# A nanobody against a DUF2007 domain protein

The site on this DUF2007 domain-containing protein from Bacteroidota poses a mixed chemical problem. Its largely helical surface sets nonpolar side chains among hydroxyls, charged groups and exposed backbone. A binder has to cover the oily parts without depriving the polar groups of partners.

Target sequence: MENENWVKVFSSNQEYLVEITKSILQDEDIDAVIINKKDSAYLFGECELYVEKENALVALNLISKIESE

Starting nanobody: QVQLVESGGGLVQAGGSLRLACIASGRTSSIIVMAWFRQAPGKEREFVAAILSKSGKTYYGESVKGRFTISRDNAKNTVYLQMNRLKPEDTAVYFCAAAVLQDDSDSGGGFFQFWGQGTQVTVSS

Here is the predicted structure of the unmutated complex.
């Protein structure tokens, strides 16, 4: 995955929330990829959700309507 | 505003089944996810199952996967939780929850903003 083309839009230590958020984005035709860092060697990482750069503003706007910053 | 009312709880023997219902009213068109959570005495609230309003995709907590099934009837604004092969450790108050798209407001209440009052499920050995 090329990092310049993908932007993190959501993260949580509760994996089910990331899975649900991914599916909400996919329901709006936004491709998303989960990177689970909770089991990393650095302990207590979070599960992270990435979208392609061109979809980042739309994805962040949708996510903000579900959850405040 | 969304209001959620649970029903179907009760006492059941281990190995038995129960079906919970959650009826949504109010601004139900804004609901994007409905979910079930549970809380046993002295424990933190635990995710049980969720269903997306648009696609109908479902998600389950590991402790209930394969035994519980979440489903919906959009015509009745109702979500169901079918609980099979119940165990004493399933004893809890079960809560229905909804995530909605909010207008301009900040969400201080987390991902799921609306909650029912809960229904008690007791599984005896």
């Amino acid at each position: 995955m090329e990092n310049e083309n993908w932007v993190k839009v959501f993260s949580s230590n509760q994996e089910y929330l990331v899975e649900i958020t991914k599916s909400i984005l996919q329901d709006e035709d936004i491709d998303a990829v989960i990177i689970n860092k909770k089991d990393s060697a650095y302990l207590f990482g979070e599960c992270e959700l990435y979208v392609e750069k061109e979809n980042a503003l739309v994805a962040l706007n949708l996510i903000s309507k579900i959850e405040s910053e | 505003q969304v209001q959620l009312v649970e029903s179907g709880g009760g006492l059941v023997q281990a190995g038995g089944s129960l079906r919970l219902a959650c009826i949504a009213s109010g601004r139900t068109s804004s609901i994007i996810v409905m979910a079930w959570f549970r809380q046993a005495p002295g424990k933190e609230r635990e995710f049980v199952a969720a269903i997306l309003s648009k696609s109908g995709k479902t998600y389950y907590g590991e402790s209930v996967k394969g035994r519980f099934t979440i489903s919906r009837d959009n015509a009745k604004n109702t979500v169901y939780l079918q609980m099979n092969r119940l165990k004493p450790e399933d004893t809890a108050v079960y809560f229905c929850a909804a995530a909605v798209l909010q207008d301009d407001s900040d969400s201080g209440g987390g991902f799921f903003q609306f909650w029912g009052q809960g229904t008690q499920v007791t599984v005896s050995s």

The structures and binding effects here are all model predictions, and experiments might disagree. Each candidate is compared with its parent, the best design so far. Changes are always in the nanobody, and numbering is sequential along each chain rather than by an antibody scheme.

1. The likely effect of Phe111 to Thr and Phe112 to Gly is that binding gets much weaker. In the parent, Phe111 in CDR3 lies against target Leu17, Ile20 and Ile66, while Phe112 only grazes the target. The candidate has no reliable bound structure. Removing both rings plausibly strips away nonpolar cover and support for the loop.

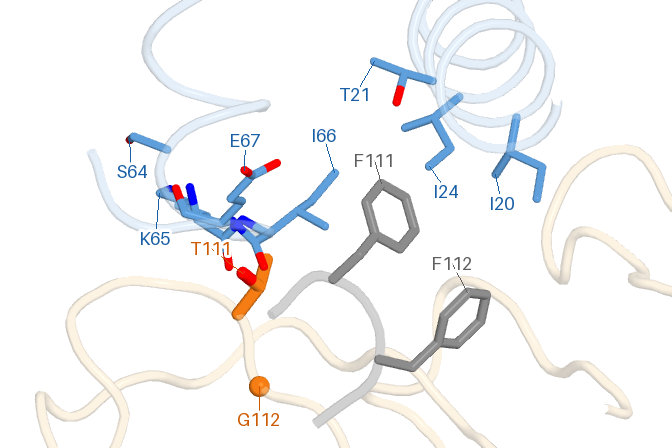
Phe111 to Thr and Phe112 to Gly, laid onto the parent's pose near target Ile20 and Ile66, with old side chains gray, new ones orange and target residues blue. In every panel, a dashed line is a polar contact in that particular model; the text counts only contacts that most of the models share.

2. Predicted consequence of Gln102 to Asp, Gly108 to Glu and Gly109 to Pro, all in CDR3: preserved binding. Position 102 trades a backbone hydrogen bond with target Lys65 for a salt bridge to it. The Glu108 backbone bonds to target Ser68, which Pro109 just brushes. These gains and losses may cancel, and the parent stays.

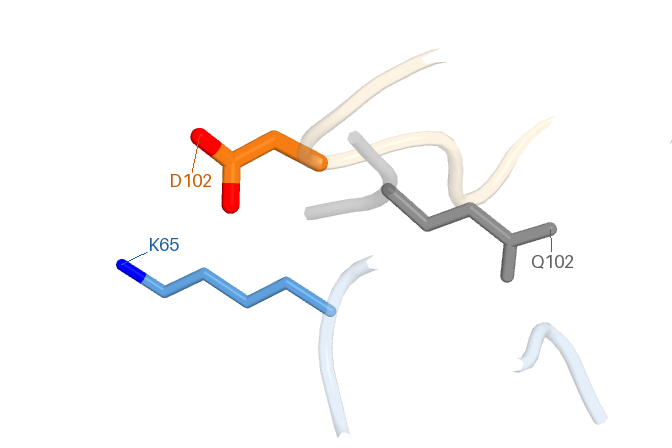
Gln102 to Asp beside target Lys65.

3. Against the target, the form with Val33 to Leu and Phe111 to His is predicted to perform far worse than the parent. Val33 in CDR1 normally rests on target Ile20 and Ile24, but no dependable pose emerges here. Leucine may crowd that spot, and histidine may be too polar for the patch under 111.

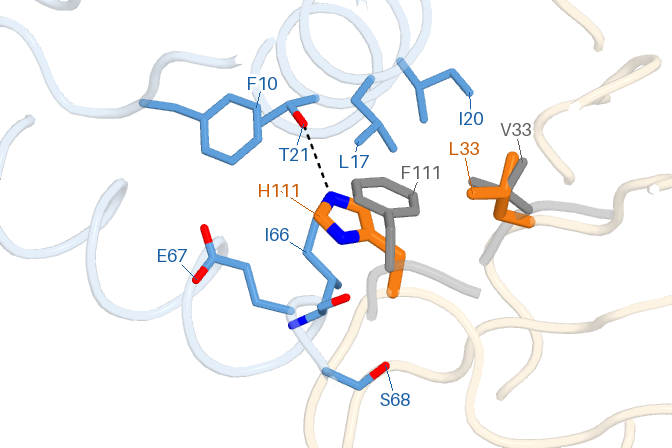
Phe111 to His and Val33 to Leu, with target Leu17, Ile20 and Ile66.

4. With Asp106 to Gly and Phe111 to Tyr, the modelled complex seems more tightly bound. Tyr111 keeps the old ring's contacts, reaches target Phe10 and hydrogen-bonds to target Thr21, while neighboring Phe112 settles against target Leu17. Position 106 only skims target Ser68 either way. A hydroxyl finding a partner beside a nonpolar patch is an attractive explanation, though glycine may also help the loop. Both changes are carried forward.

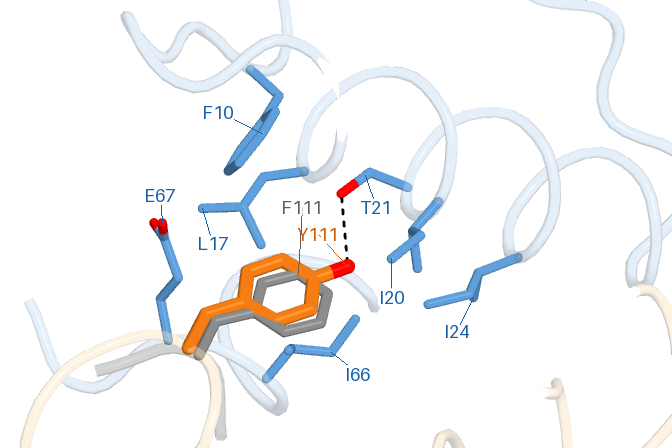
Phe111 to Tyr among target Phe10, Leu17, Ile20, Thr21 and Ile66.

5. The next candidate carries Ile32 to Thr, Leu52 to Lys and Tyr111 to Phe, and its computed binding is much weaker than the parent's. No convincing pose is found. In the parent, Ile32 in CDR1 covers target Ile66, and Leu52 in CDR2 covers target Ser23 and Ile24. Making both polar while removing the hydroxyl at 111 probably disturbs too much at once.

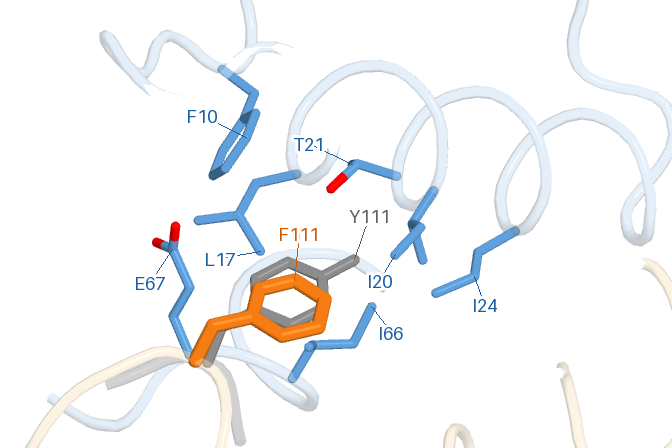
Tyr111 to Phe near target Phe10, Thr21 and Ile66.

6. The likely effect of Leu52 to Arg and Val100 to Thr is that binding gets weaker. Arg52 hydrogen-bonds to target Ser23 and forms a salt bridge with target Asp27, but gives up leucine's contact with target Ile24. The binder also loses its Ser55 bond to Asp27 and its Phe112 packing, while position 100 in CDR3 stays marginal. The new polar contacts may not repay what they displace.

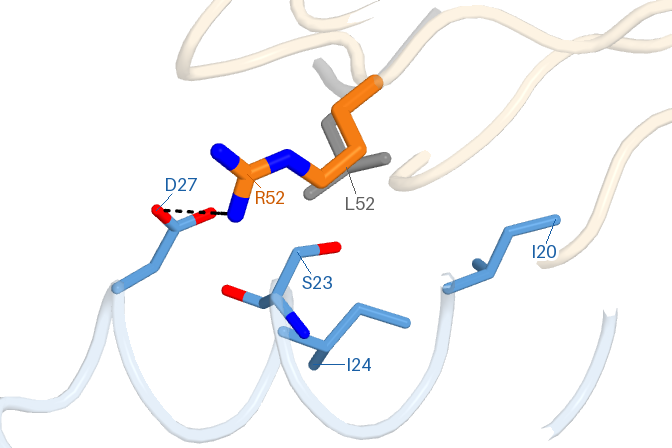
Leu52 to Arg beside target Ser23, Ile24 and Asp27.

7. Expected consequence of Gln102 to Asp, Gly108 to Glu and Tyr111 to Phe: weakened binding. Phe111 lacks tyrosine's contacts with target Phe10 and Thr21. Asp102 makes no salt bridge this time, position 108 loses its bond to target Ser68, and the packing of Leu52 and Phe112 recedes. Both acids were tolerated in candidate 2, which casts suspicion on the missing hydroxyl, although the surrounding loop differed there.

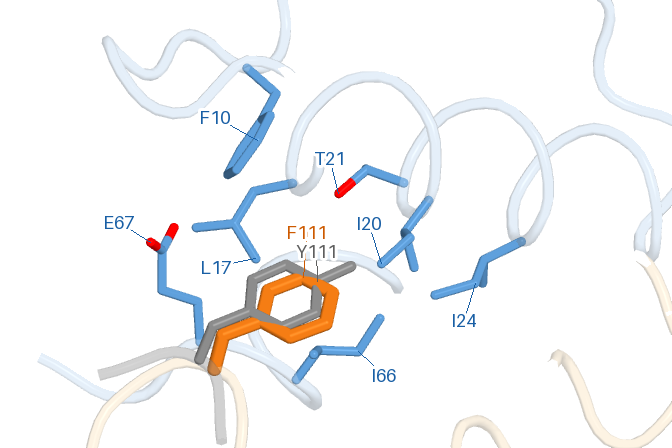
Tyr111 to Phe with target Phe10, Leu17 and Thr21.

8. The form with Ser55 to Leu and Gly110 to Tyr is expected to perform far worse against the target than the parent. Leucine cannot reproduce the hydrogen bond from Ser55 in CDR2 to target Asp27. Tyrosine adds bulk where the CDR3 glycine passes lightly over target Ile66 and Ser68. With no trustworthy pose, the cause remains open.

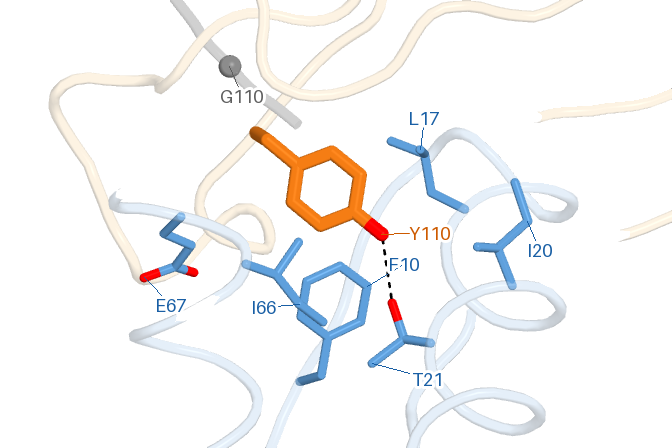
Gly110 to Tyr near target Ile66 and Glu67.

9. With Ile32 to Asn, Tyr59 to Phe and Tyr111 to Leu, the predicted complex seems much more loosely bound. Asn32 leaves target Ile66, and Phe59 in CDR2 keeps its packing but cannot hydrogen-bond to target Ser23. Leu111 covers the nonpolar patch yet misses target Phe10 and Thr21, and the Gln102 backbone bond also goes. Binder Leu101 picks up target Ile24 and Ile66, apparently without making up the deficit.

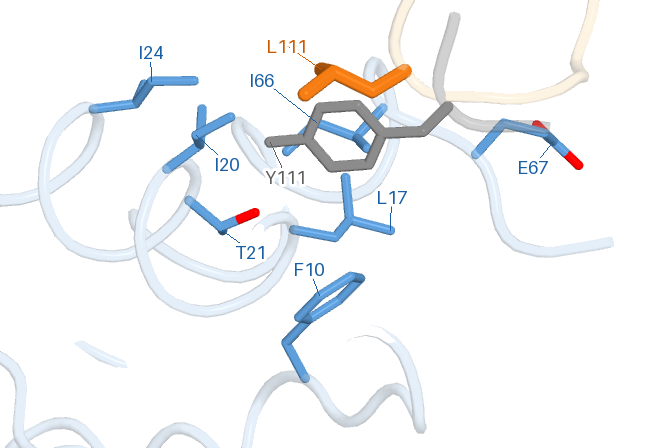
Tyr111 to Leu among target Phe10, Leu17, Ile20, Thr21 and Ile66.

10. For the candidate with Val33 to Gln and Leu52 to Asn, predicted binding is weaker than the parent's. Gln33 retains valine's packing and bonds to target Ser23. Asn52 exchanges leucine's packing for bonds to target Ser23 and Asp27, while binder Tyr59 loses its own bond to Ser23. Amides must shed water to enter an interface, so these new bonds may bring little net return.

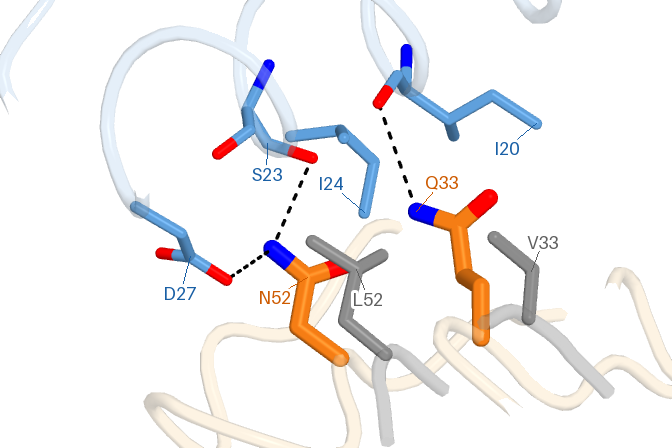
Leu52 to Asn and Val33 to Gln beside target Ile20, Ser23, Ile24 and Asp27.

11. The likely effect of Ile32 to Ser and Leu52 to Ile is that binding gets much weaker. Ser32 abandons target Ile66 and only grazes target Ile24. Ile52 keeps target Ser23 but shifts from Ile24 to target Ile20. Binder Leu101 again moves onto Ile66, and Phe112 loses its packing. The small polar residue at 32 is the more obvious suspect, though it is not tested alone.

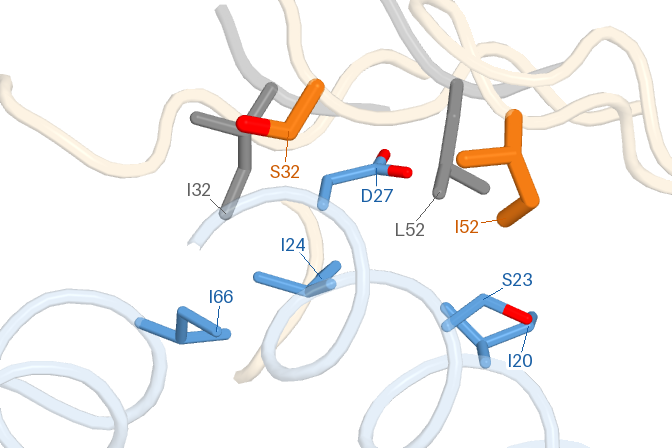
Leu52 to Ile and Ile32 to Ser near target Ile20, Ile24 and Ile66.

12. Predicted consequence of Ser105 to Pro, Gly108 to His and Gly109 to Lys, all in CDR3: strengthened binding. The contacts do not explain it. Pro105 only brushes target Ser64 and Lys65, His108 keeps the existing backbone bond to target Ser68, Lys109 has no lasting partner, and Phe112 slips off target Leu17. Adding a proline and removing glycines may stiffen the loop in a useful shape. This candidate becomes the parent.

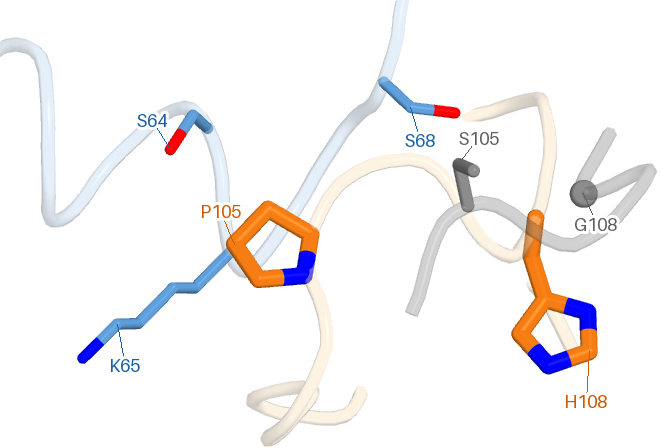
Gly108 to His and Ser105 to Pro beside target Ser64, Lys65 and Ser68.

13. Against the target, the form with Leu52 to Val, Asp104 to Gln and Gly106 to Ser is predicted to perform better than the parent. Where glycine hardly engaged, Ser106 bonds to the backbones of target Ser64 and Ile66 and nestles against target Ile66 and Glu67. Binder His108 gains a backbone-to-backbone bond with target Ser68. Val52 and Gln104 touch only lightly, and the bonds from Ser55 to target Asp27 and from Tyr59 to target Ser23 lapse. The closer CDR3 fit plausibly outweighs those losses, and all three changes are kept.

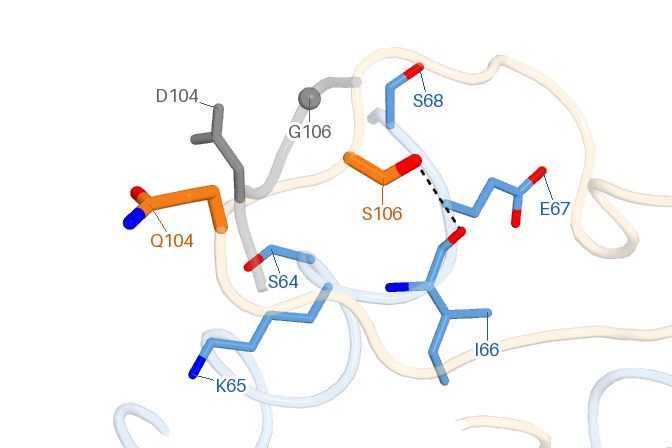
Gly106 to Ser and Asp104 to Gln along target Ser64 through Ser68.

14. With Ile32 to Thr, Ser55 to Gln and Ser106 to Lys, the computed complex seems far more loosely bound. Thr32 moves from target Ile66 to target Ile24. Gln55 leans on target Asp27 and gives up the bond that serine now makes to target Ser23. Lys106 loses all of serine's close contacts, and His108 loses its backbone-to-backbone bond. Lysine is probably ill-suited to a spot where a short hydroxyl meets target backbone.

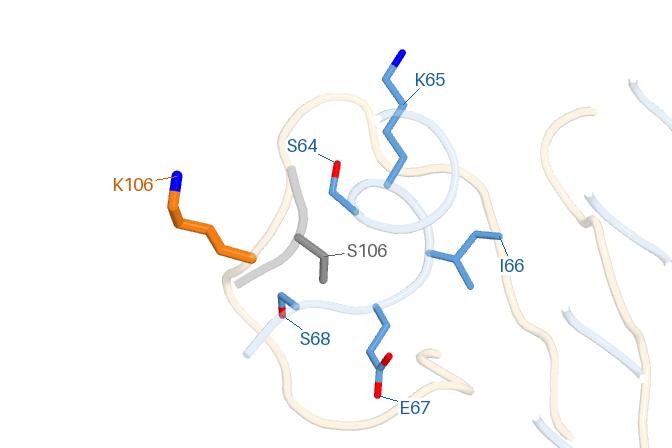
Ser106 to Lys along target Ser64 through Ser68.

15. The candidate with Ala50 to Phe, Val100 to Ala and Pro105 to Trp has much weaker predicted binding than the parent. Phe50 in CDR2 presses on target Glu19 and Ile20, where alanine barely reached, and binder Tyr59 shifts from Ile20 to target Tyr16. Ala100 stays peripheral and Trp105 finds no steady partner. Leu101 loses target Leu62, and Ser106 loses its bond to target Ser64. The added bulk may displace established contacts, despite small gains at Ser55 and Phe112.

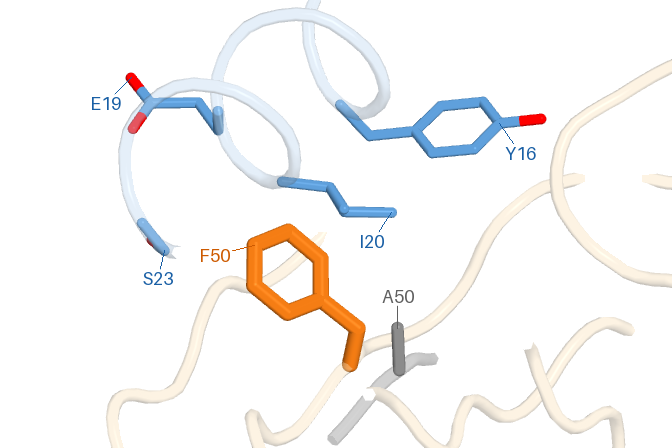
Ala50 to Phe beside target Tyr16, Glu19, Ile20 and Ser23.

16. The likely effect of Pro105 to Ser, Lys109 to Gly and Tyr111 to Phe is that binding gets weaker. Phe111 gives up target Phe10, Thr21 and Glu67, while position 109 remains marginal. Ser105 gains contact with target Ser64, but Ser106 loses its hydrogen bonds and Leu101 leaves target Leu62. A floppier loop and the missing hydroxyl could both contribute.

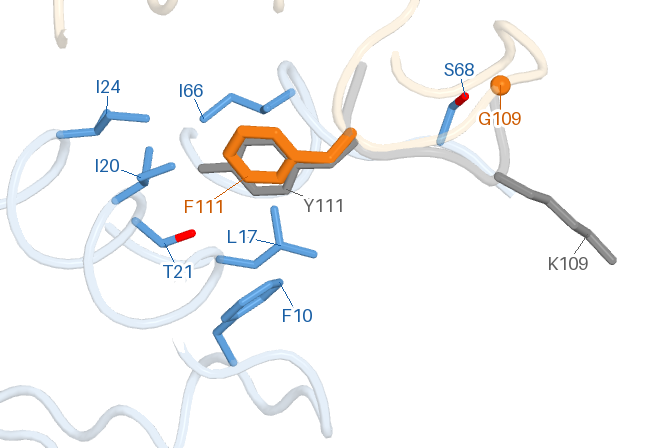
Tyr111 to Phe and Lys109 to Gly near target Phe10, Thr21, Ile66 and Ser68.

17. Expected consequence of Ser55 to Tyr, Leu101 to Ile and Gly110 to Tyr: weakened binding. Tyr55 trades the bond to target Ser23 for packing on target Asp27. Ile101 in CDR3 only skims target Leu62 and Lys65, perhaps because its earlier branching fits less well than leucine. Tyr111 loses target Glu67, and extra bonds from Tyr59 and Ser106 apparently do not compensate. Tyr110 touches as lightly as glycine did, so that change alone need not destroy the pose.

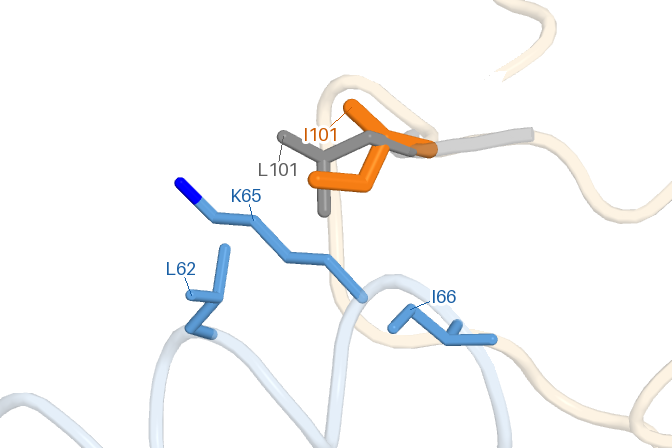
Leu101 to Ile beside target Leu62, Lys65 and Ile66.

The best design overall is candidate 13, which builds on candidates 4 and 12. It has a confidently modelled interface and is predicted to bind far better than the start. It differs by Leu52 to Val, Asp104 to Gln, Ser105 to Pro, Asp106 to Ser, Gly108 to His, Gly109 to Lys and Phe111 to Tyr.

Final nanobody: QVQLVESGGGLVQAGGSLRLACIASGRTSSIIVMAWFRQAPGKEREFVAAIVSKSGKTYYGESVKGRFTISRDNAKNTVYLQMNRLKPEDTAVYFCAAAVLQDQPSSHKGYFQFWGQGTQVTVSS

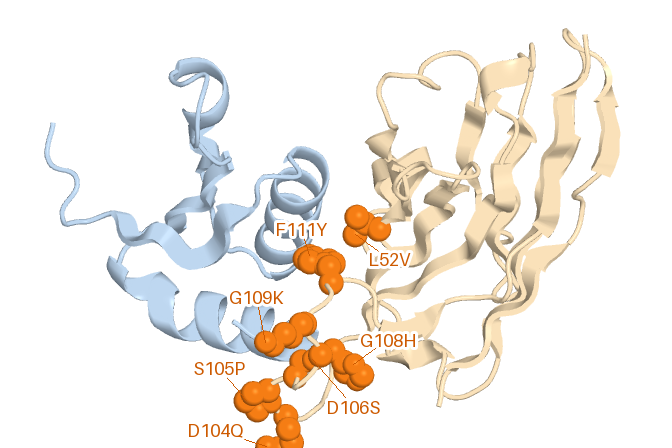
The whole final complex, target pale blue and binder pale orange, with side chains that differ from the start as orange spheres.

Because the changes come in groups, the lessons rest on recurring patterns. The predictions favor nonpolar cover over the target's Leu17, Ile20 and Ile66. Tyrosine suits binder position 111, spanning that patch while bonding to target Thr21. Ile32 and Val33 complete the cover, and every candidate with a polar residue at 32 fares far worse.

Along target Ser64 to Ser68, the predictions favor a CDR3 that pairs with backbone through Gln102, a small Ser106, His108 and Gln113, perhaps steadied by Pro105. Leu101 rests on target Leu62 and Lys65. Elsewhere, framework Phe37 and Phe47 cover target Tyr16, Tyr59 lies on target Glu19 and Ile20, and Lys54 engages target Asp27 and Glu28, though positions 37, 47 and 54 are never varied.

In CDR2, the predictions favor valine or leucine at 52 and serine at 55. They discourage polar or charged residues at 52, bulk at 50 or 55, and any trade of established packing for extra hydrogen bonds.